# Reviewing a nanobody interface with a bacterial SCP2 domain-containing protein

The nanobody covers a largely helical surface of this bacterial SCP2 domain-containing protein. Helices and a few strand residues form a hydrophobic recess, with polar and charged side chains around its rim.

Target sequence: MKFSFLLYALKIKIQKAAKKSAEFKEHLKEKNFTLVIKTADGKRGRFFTFLNGDVISKKGDDTNANVSLIWKDADSAFKIMASGNNEETMKALQNGILKLEGDAQLALWFTGTIKMMMKA

Starting nanobody sequence: EVQLQASGGGLVQAGGSLRLSCAASRSISGVVALGWYRQAPGKQRELVASIYIDGKTEYPDSVKGRFAISRDNAENTVYLQMNSLKPEDTAVYYCNTQVVFGPDFWGQGTQVTVSS

Here is the predicted structure of the unmutated complex.
């Protein structure tokens, strides 16, 4: 529940930032791709599709995603993502609590976009 | 917290080679990207090499074909092999780590000076 709400809130914040800031909207035009954040059991997730400065996001998986961030479980995902702690995220990748499948550069672009949005 | 220290810099003649090392205080197997950057006096810090968790590498045109980044997870170290060095490569070289959902880690740099 907390994990799914975090992802929904993230969608709303990205869309709101794109309406509020022309600079952020132009940033969103840099990449066209789909990223999914989901749990390993497939029960929870959300995808984000970036296309020509627009962001479309819906609950669920997208098997054609260019990059997937796959969390072992929702409680771990929420705890670590809400913390913003590099060390905890790095440990999660080392321990298999978080898996990155697909294009790592796009994953970093996505999280860098979140950082930019949070500063605005 | 990951602490990073770049080393292996020094004075070298144009056309020469150097190999820089960046030692991490702990395992780097979970970072998404490792990068080498450089900063000359009065200039902005610029990227010179990246290596991603999937093994993909990137280089700007100014160093492409001359610089090579590599990583050794067992030694918690990332390397930058610099060949065919030019005076314009003179700078302090830094390494960093990038993870998803957090800020980058930066280390102290090592001076590289290329004489003509």
């Amino acid at each position: 529940m907390k994990f799914s709400f975090l992802l929904y809130a993230l969608k709303i914040k990205i869309q709101k930032a794109a309406k509020k800031s022309a600079e952020f909207k132009e940033h969103l035009k840099e990449k066209n791709f789909t990223l999914v954040i989901k749990t390993a059991d497939g029960k929870r997730g959300r995808f984000f599709t970036f296309l020509n400065g627009d962001v479309i996001s819906k609950k669920g998986d997208d098997t054609n995603a260019n990059v997937s961030l796959i969390w072992k479980d929702a409680d771990s995902a929420f705890k670590i993502m809400a913390s913003g702690n590099n060390e905890e995220t790095m440990k999660a990748l080392q321990n298999g609590i978080l898996k990155l499948e697909g294009d790592a550069q796009l994953a970093l672009w996505f999280t860098g976009t979140i950082k930019m949005m949070m500063k605005a | 917290e990951v602490q990073l220290q770049a080393s292996g810099g020094g004075l070298v003649q144009a056309g020469g080679s150097l190999r820089l090392s960046c030692a991490a205080s702990r395992s780097i197997s979970g970072v998404v990207a490792l990068g080498w950057y450089r900063q000359a006096p009065g200039k902005q810090r610029e990227l010179v090499a990246s290596i991603y968790i999937d093994g993909k590498t990137e280089y700007p045109d100014s160093v492409k074909g001359r610089f090579a980044i590599s990583r050794d997870n067992a030694e918690n170290t990332v390397y930058l092999q610099m060949n065919s060095l030019k005076p314009e490569d003179t700078a302090v070289y830094y390494c960093n780590t990038q993870v998803v959902f957090g800020p980058d880690f930066w280390g102290q740099g090592t001076q590289v000076t290329v004489s003509s």

Numbering is sequential along each chain and follows no antibody scheme. At the start, the binder's CDR1 lies along target Glu87, Met90 and Gln94, CDR2 meets target Ala104, Gln105 and Leu108, and CDR3 reaches toward target Leu69, Trp71 and Met81.

The structures are computed, so every effect on binding is a prediction rather than a measurement. Each round modifies the template, the best design so far, and is compared with it.

## CDR1 and CDR2 along the helices

Round 1 makes Ile53→Val in CDR2, where the isoleucine grazes target Ala104. Predicted affinity falls, and Ile53 stays. The variant cannot be placed reliably on the target, so it is only an inference that this position needs the longer side chain.

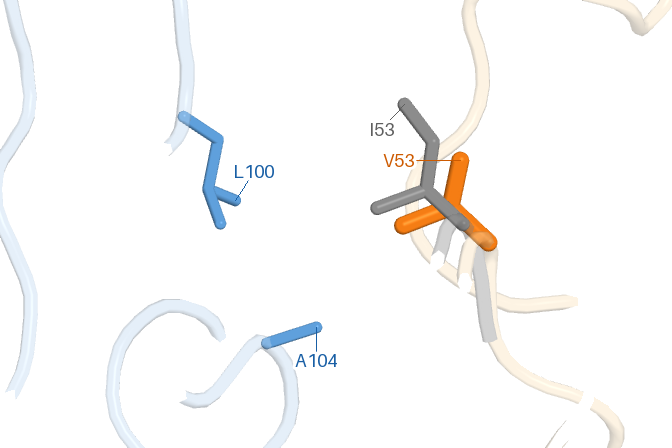
Ile53→Val near target Leu100 and Ala104, with the old side chain gray, the new one orange and target residues blue. These views use one predicted model apiece and draw its polar contacts as dashes; the discussion ignores those that don't recur across predictions.

Round 2 makes Leu34→Val at a CDR1 position with no lasting target contact. The modelled interaction gets stronger, and Val34 joins the template. Valine has no steady contact either, so the benefit may be indirect, perhaps through how the loop is supported.

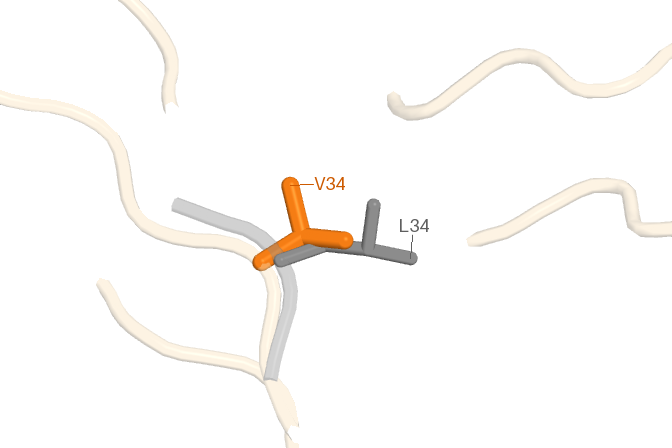
Leu34→Val, with no target residue near enough to show.

In round 3, Val31→Phe enlarges a CDR1 side chain that rests against target Met90. Predicted affinity falls sharply, and the template keeps valine. No trustworthy binding arrangement emerges; this template may have trouble accommodating the ring.

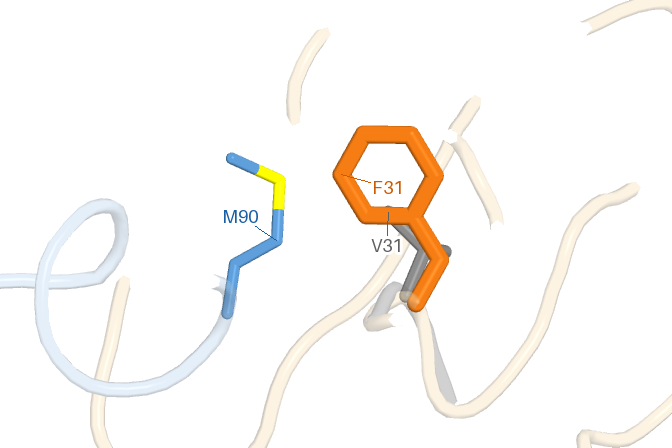
Val31→Phe beside target Met90.

Round 4 tries Ile28→Leu, where the isoleucine brushes target Gln94. The substitution is expected to reduce affinity and is set aside. Leucine makes no steady contact, binder Ser27 loses its backbone hydrogen bond to target Gln94, and binder Arg26 and Phe101 part from target Met90 and Thr89, respectively. The altered branching may shift CDR1.

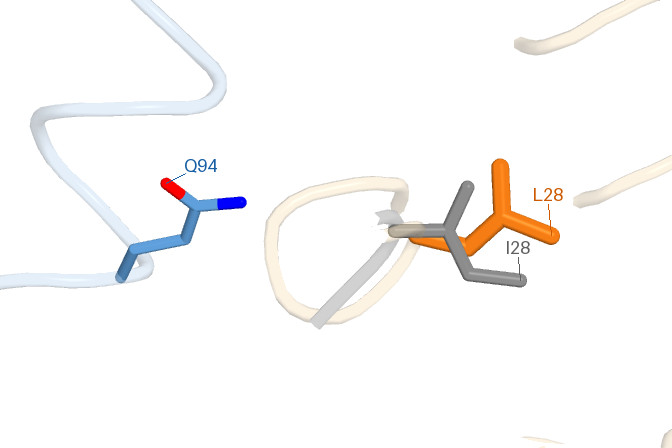
Ile28→Leu beside target Gln94.

## The rim and the flanks of the loops

Round 5 makes Asp104→Thr in CDR3, replacing the salt-bridge partner of target Lys115. The modelled interaction gets much weaker, so aspartate remains. The variant's placement is too uncertain to read contacts from, but neutral threonine cannot form the ion pair, a plausible cost.

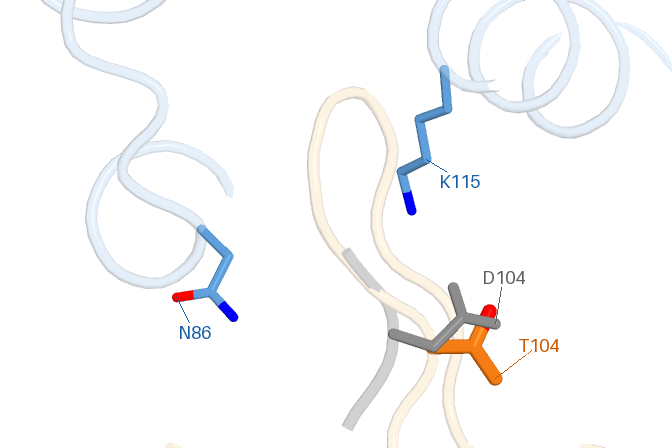
Asp104→Thr near target Asn86 and Lys115.

Round 6 makes Thr57→Ile at a CDR2 position that does not consistently touch the target. Predicted affinity rises, and Ile57 is carried forward. Isoleucine also lacks a steady contact, and binder Arg26 loses its packing against target Met90. The contacts do not explain the gain.

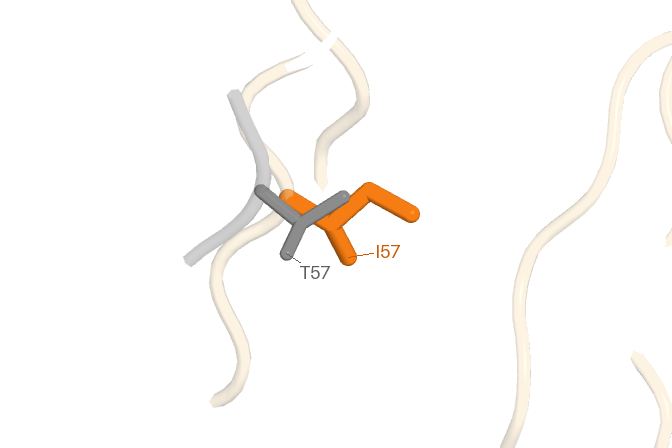
Thr57→Ile, with no target residue within drawing range.

In round 7, Gly30→Met adds a side chain where CDR1 skims target Met90, Leu93 and Gln94. This is expected to reduce affinity greatly, and glycine stays. No dependable model of the complex results. There may be too little room for methionine, or the loop may need glycine's backbone freedom.

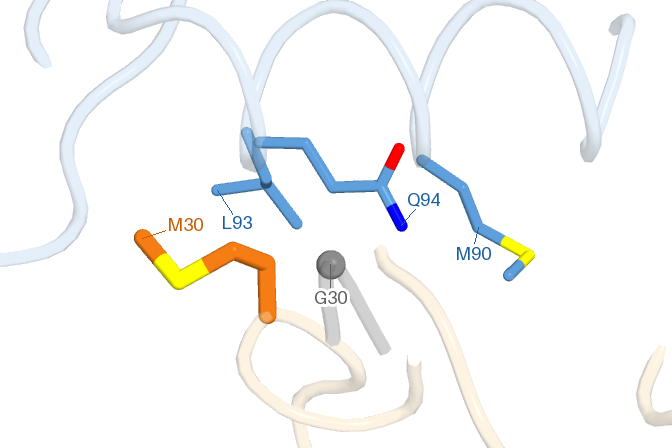
Gly30→Met near target Met90, Leu93 and Gln94.

Round 8 tries Gln98→Trp in CDR3, where glutamine lies against target Leu108. Predicted affinity falls steeply, leaving the template unchanged. The variant finds no convincing position on the target, possibly because the indole ring is too bulky for this spot.

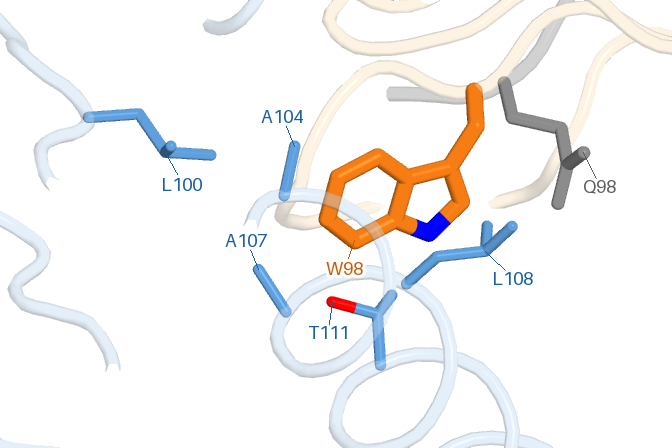
Gln98→Trp among target Leu100, Ala104, Ala107, Leu108 and Thr111.

Round 9 makes Phe105→Tyr, adding a hydroxyl to a ring that contacts target Asn86 and Glu87. The modelled interaction gets weaker, and phenylalanine is retained. Tyrosine keeps the Asn86 contact but loses Glu87, while target Met90 gains binder Arg26 and loses binder Val99. The hydroxyl may nudge CDR3 out of its preferred fit.

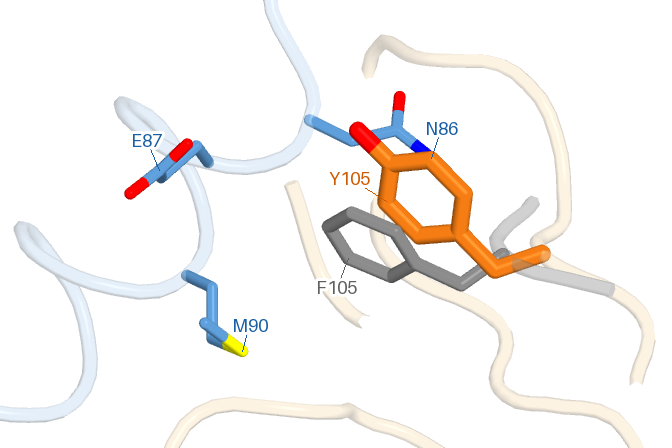
Phe105→Tyr near target Asn86, Glu87 and Met90.

## The hydrophobic recess and its polar border

Round 10 combines Ile28→Leu/Phe101→Trp. Binder Ile28 lightly touches target Met90 and Gln94, while Phe101 sits among target Ile37, Leu69, Trp71, Met81 and Thr111. Predicted affinity rises, and both substitutions enter the template.

Leu28 has no steady target contact. Trp101 lies against target Met81 and Thr111, donates a hydrogen bond to the Met81 backbone and makes a backbone hydrogen bond with target Thr89. Binder Val100 switches its backbone bond from target Thr89 to Thr111, and its packing from target Ala107 and Thr111 to Leu69. Binder Val99 picks up target Thr89. The larger ring is a plausible source of the gain, since Leu28 alone is unfavorable in round 4, but that template differs and the credit stays with the pair.

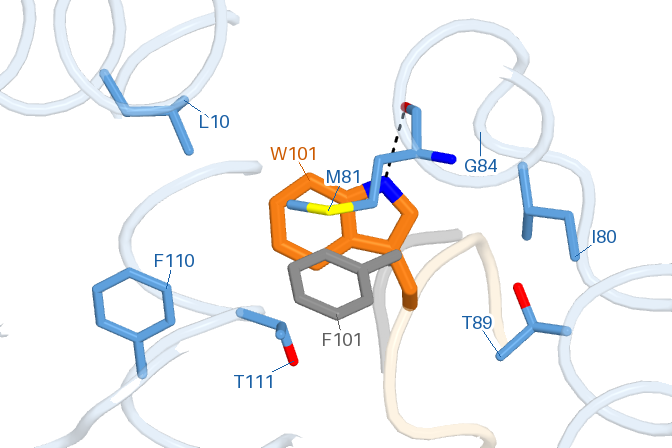
Phe101→Trp among target Leu10, Ile80, Met81, Gly84, Thr89, Phe110 and Thr111.

Round 11 makes Asp104→Glu, lengthening the side chain that pairs with target Lys115. A large fall in predicted affinity follows, and aspartate stays. Glutamate only grazes the lysine. Binder Trp101 loses its hydrogen bonds to target Met81 and Thr89, and binder Val99 also leaves Thr89, although binder Asp54 gains target Ala104. Taken with the threonine result, this suggests that both length and charge help seat CDR3.

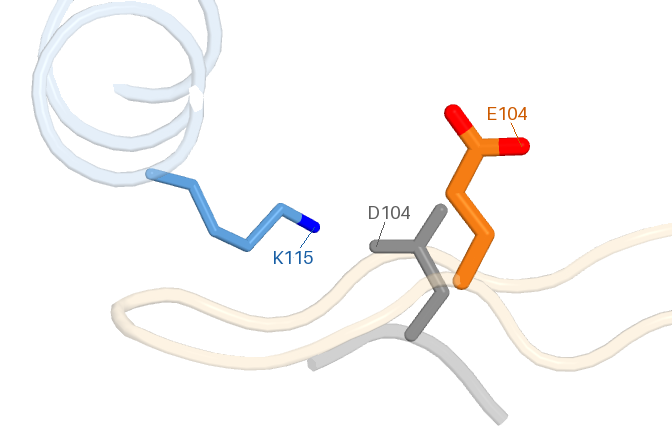
Asp104→Glu beside target Lys115.

In round 12, Ser27→Tyr replaces a CDR1 residue with a backbone hydrogen bond to target Gln94. The modelled interaction gets weaker, so serine is kept. Tyrosine spreads over target Glu87, Met90 and Lys91, but the original bond disappears. Binder Ser29 rearranges against target Gln94, the binder's N-terminus trades a hydrogen bond to target Glu87 for packing, and binder Val99 leaves target Thr89. The added surface apparently does not repay the disturbance.

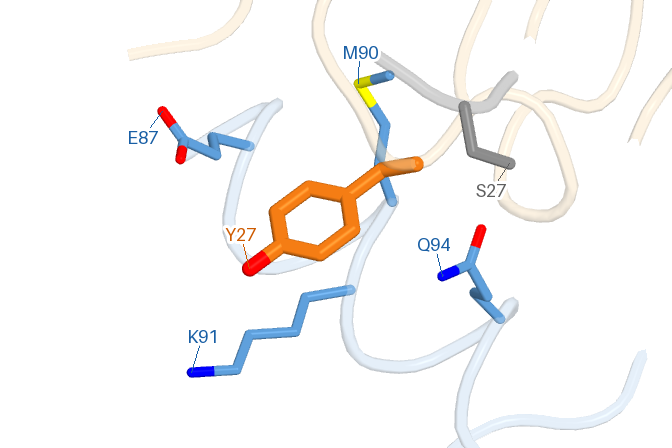
Ser27→Tyr near target Glu87, Met90, Lys91 and Gln94.

Round 13 makes Asp54→Asn, removing a CDR2 negative charge close to target Asp103. Predicted affinity is essentially unchanged, and the template stands. Asparagine just reaches target Ala104, while the salt bridge from binder Lys56 to target Asp103 is lost, as is binder Trp101's contact with target Thr111. These losses may cancel any relief from repulsion.

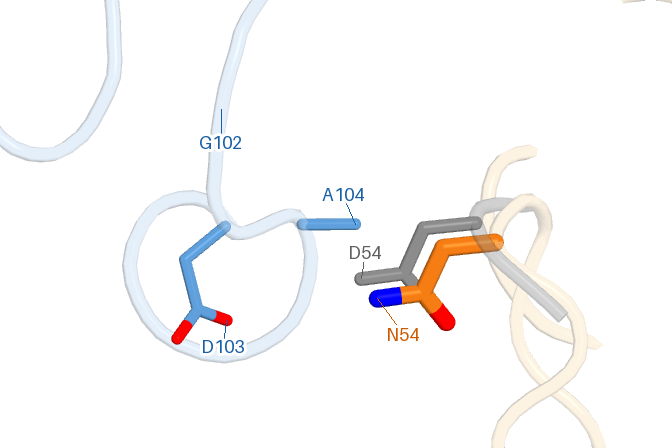
Asp54→Asn near target Gly102, Asp103 and Ala104.

Round 14 tries Pro103→His, where proline nestles against target Asn86 and shares a backbone hydrogen bond with it. The substitution is expected to reduce affinity and is dropped. Histidine keeps the bond but loses the packing. Binder Val100 moves from target Leu69 to Ala107, and binder Val99 and Ser27 lose their respective links to target Thr89 and Gln94. Proline's rigidity probably helps shape CDR3.

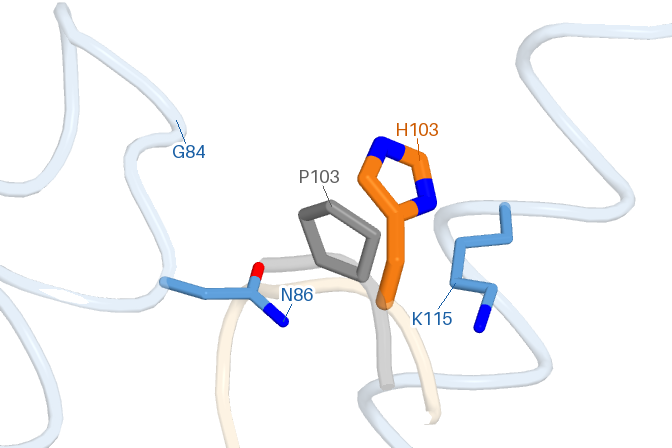
Pro103→His near target Gly84, Asn86 and Lys115.

## Around target Met90 and Met81

Round 15 applies Val31→Phe to the current template, where valine still rests against target Met90. The modelled interaction gets stronger, and Phe31 is adopted. The ring keeps the Met90 contact, while binder Ile53 gains target Leu93 and Leu100, and binder Asp54 gains target Ala104. Hydrogen bonds from binder Ser29 and Trp101 to target Gln94 and Met81, respectively, are lost, along with the salt bridge from binder Asp104 to target Lys115.

Closer CDR2 packing may outweigh those losses. Only Ile28→Leu/Thr57→Ile/Phe101→Trp separate this template from that of round 3, so one or more of them presumably lets the ring fit.

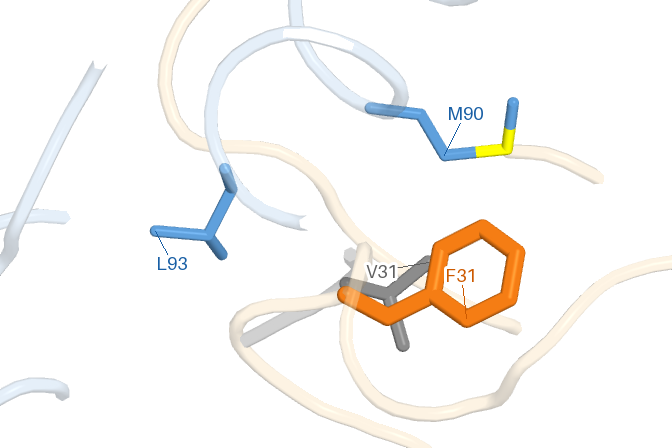
Val31→Phe near target Met90 and Leu93.

Round 16 restores starting residues with Ile57→Thr/Trp101→Phe. Ile57 has no steady target contact, whereas Trp101 meets target Trp71, Met81, Thr89, Thr111 and Ile114. Predicted affinity falls sharply, and neither reversion is kept. Thr57 brushes target Gln105. Phe101 retains most of the tryptophan's contacts, including the backbone bond to target Thr89, but trades target Ile114 for Leu69. Binder Ile53 and Asp54 lose target Leu100 and Ala104, respectively. Both loops may fit less well, and the loss cannot be assigned to either substitution alone.

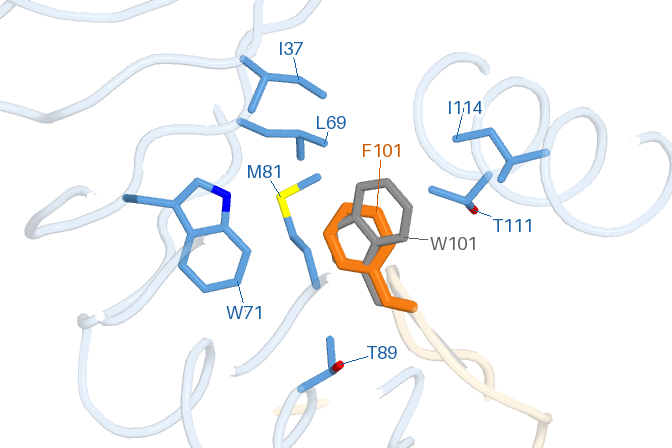
Trp101→Phe among target Ile37, Leu69, Trp71, Met81, Thr89, Thr111 and Ile114.

Round 17 makes Trp101→Leu alone, replacing the ring that spans the recess from target Trp71 to Ile114. The modelled interaction gets far weaker, and tryptophan stays. Leucine contacts target Leu69, Met81 and Phe110, and its backbone bonds to target Thr111 instead of Thr89. Binder Val100 loses its own bond to that Thr111, binder Val99 leaves target Asn86, and binder Lys56 loses its salt bridge. The smaller side chain probably underfills the recess and lets the binder shift.

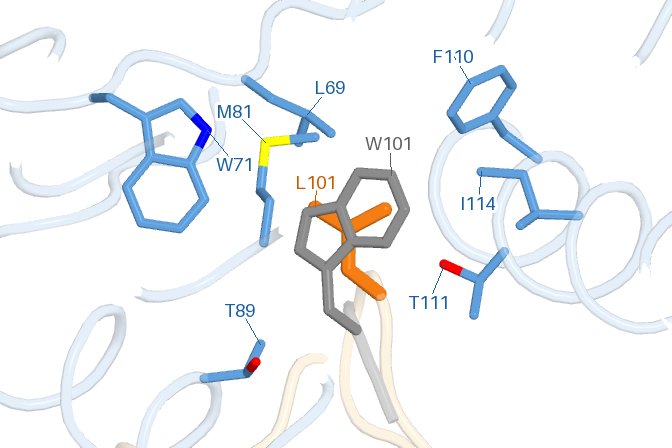
Trp101→Leu among target Leu69, Trp71, Met81, Thr89, Phe110, Thr111 and Ile114.

## The whole interface

The best design is the round 15 template, carrying Ile28→Leu/Val31→Phe/Leu34→Val/Thr57→Ile/Phe101→Trp. Its predicted affinity is far above that of the starting nanobody, and its interface is modelled with confidence.

Final nanobody sequence: EVQLQASGGGLVQAGGSLRLSCAASRSLSGFVAVGWYRQAPGKQRELVASIYIDGKIEYPDSVKGRFAISRDNAENTVYLQMNSLKPEDTAVYYCNTQVVWGPDFWGQGTQVTVSS

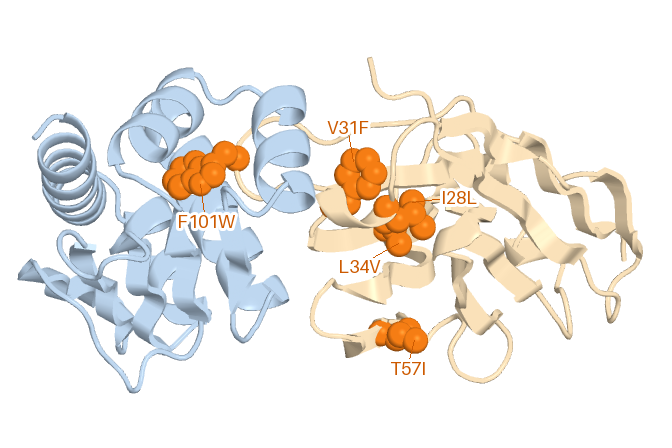
The final complex, with the target pale blue, the binder pale orange and side chains that differ from the start as orange spheres.

The predictions favor a large aromatic side chain at binder position 101, with tryptophan filling the recess and Val99 and Val100 adding hydrophobic contact alongside. Around this anchor they prefer binder Gln98 against target Leu108, and binder Pro103 and Phe105 against target Asn86. Aspartate outperforms threonine and glutamate at binder position 104, although its salt bridge is absent from the final model.

In the other loops, the favored design sets Phe31 against target Met90 and uses Val32, Tyr52 and Ile53 to cover the patch formed by target Leu93, Leu100, Ala104 and Leu108. Binder Lys56 and Glu58 supply polar partners for target Asp103 and Gln105. Binder Val34 and Ile57 are expected to enhance affinity without steady contact.

The predictions argue against shrinking binder positions 53 and 101, and against the bulkier residues tried at 27, 30, 98, 103 and 105. They favor phenylalanine at 31 only in the later template, so each of these preferences may depend on the surrounding sequence.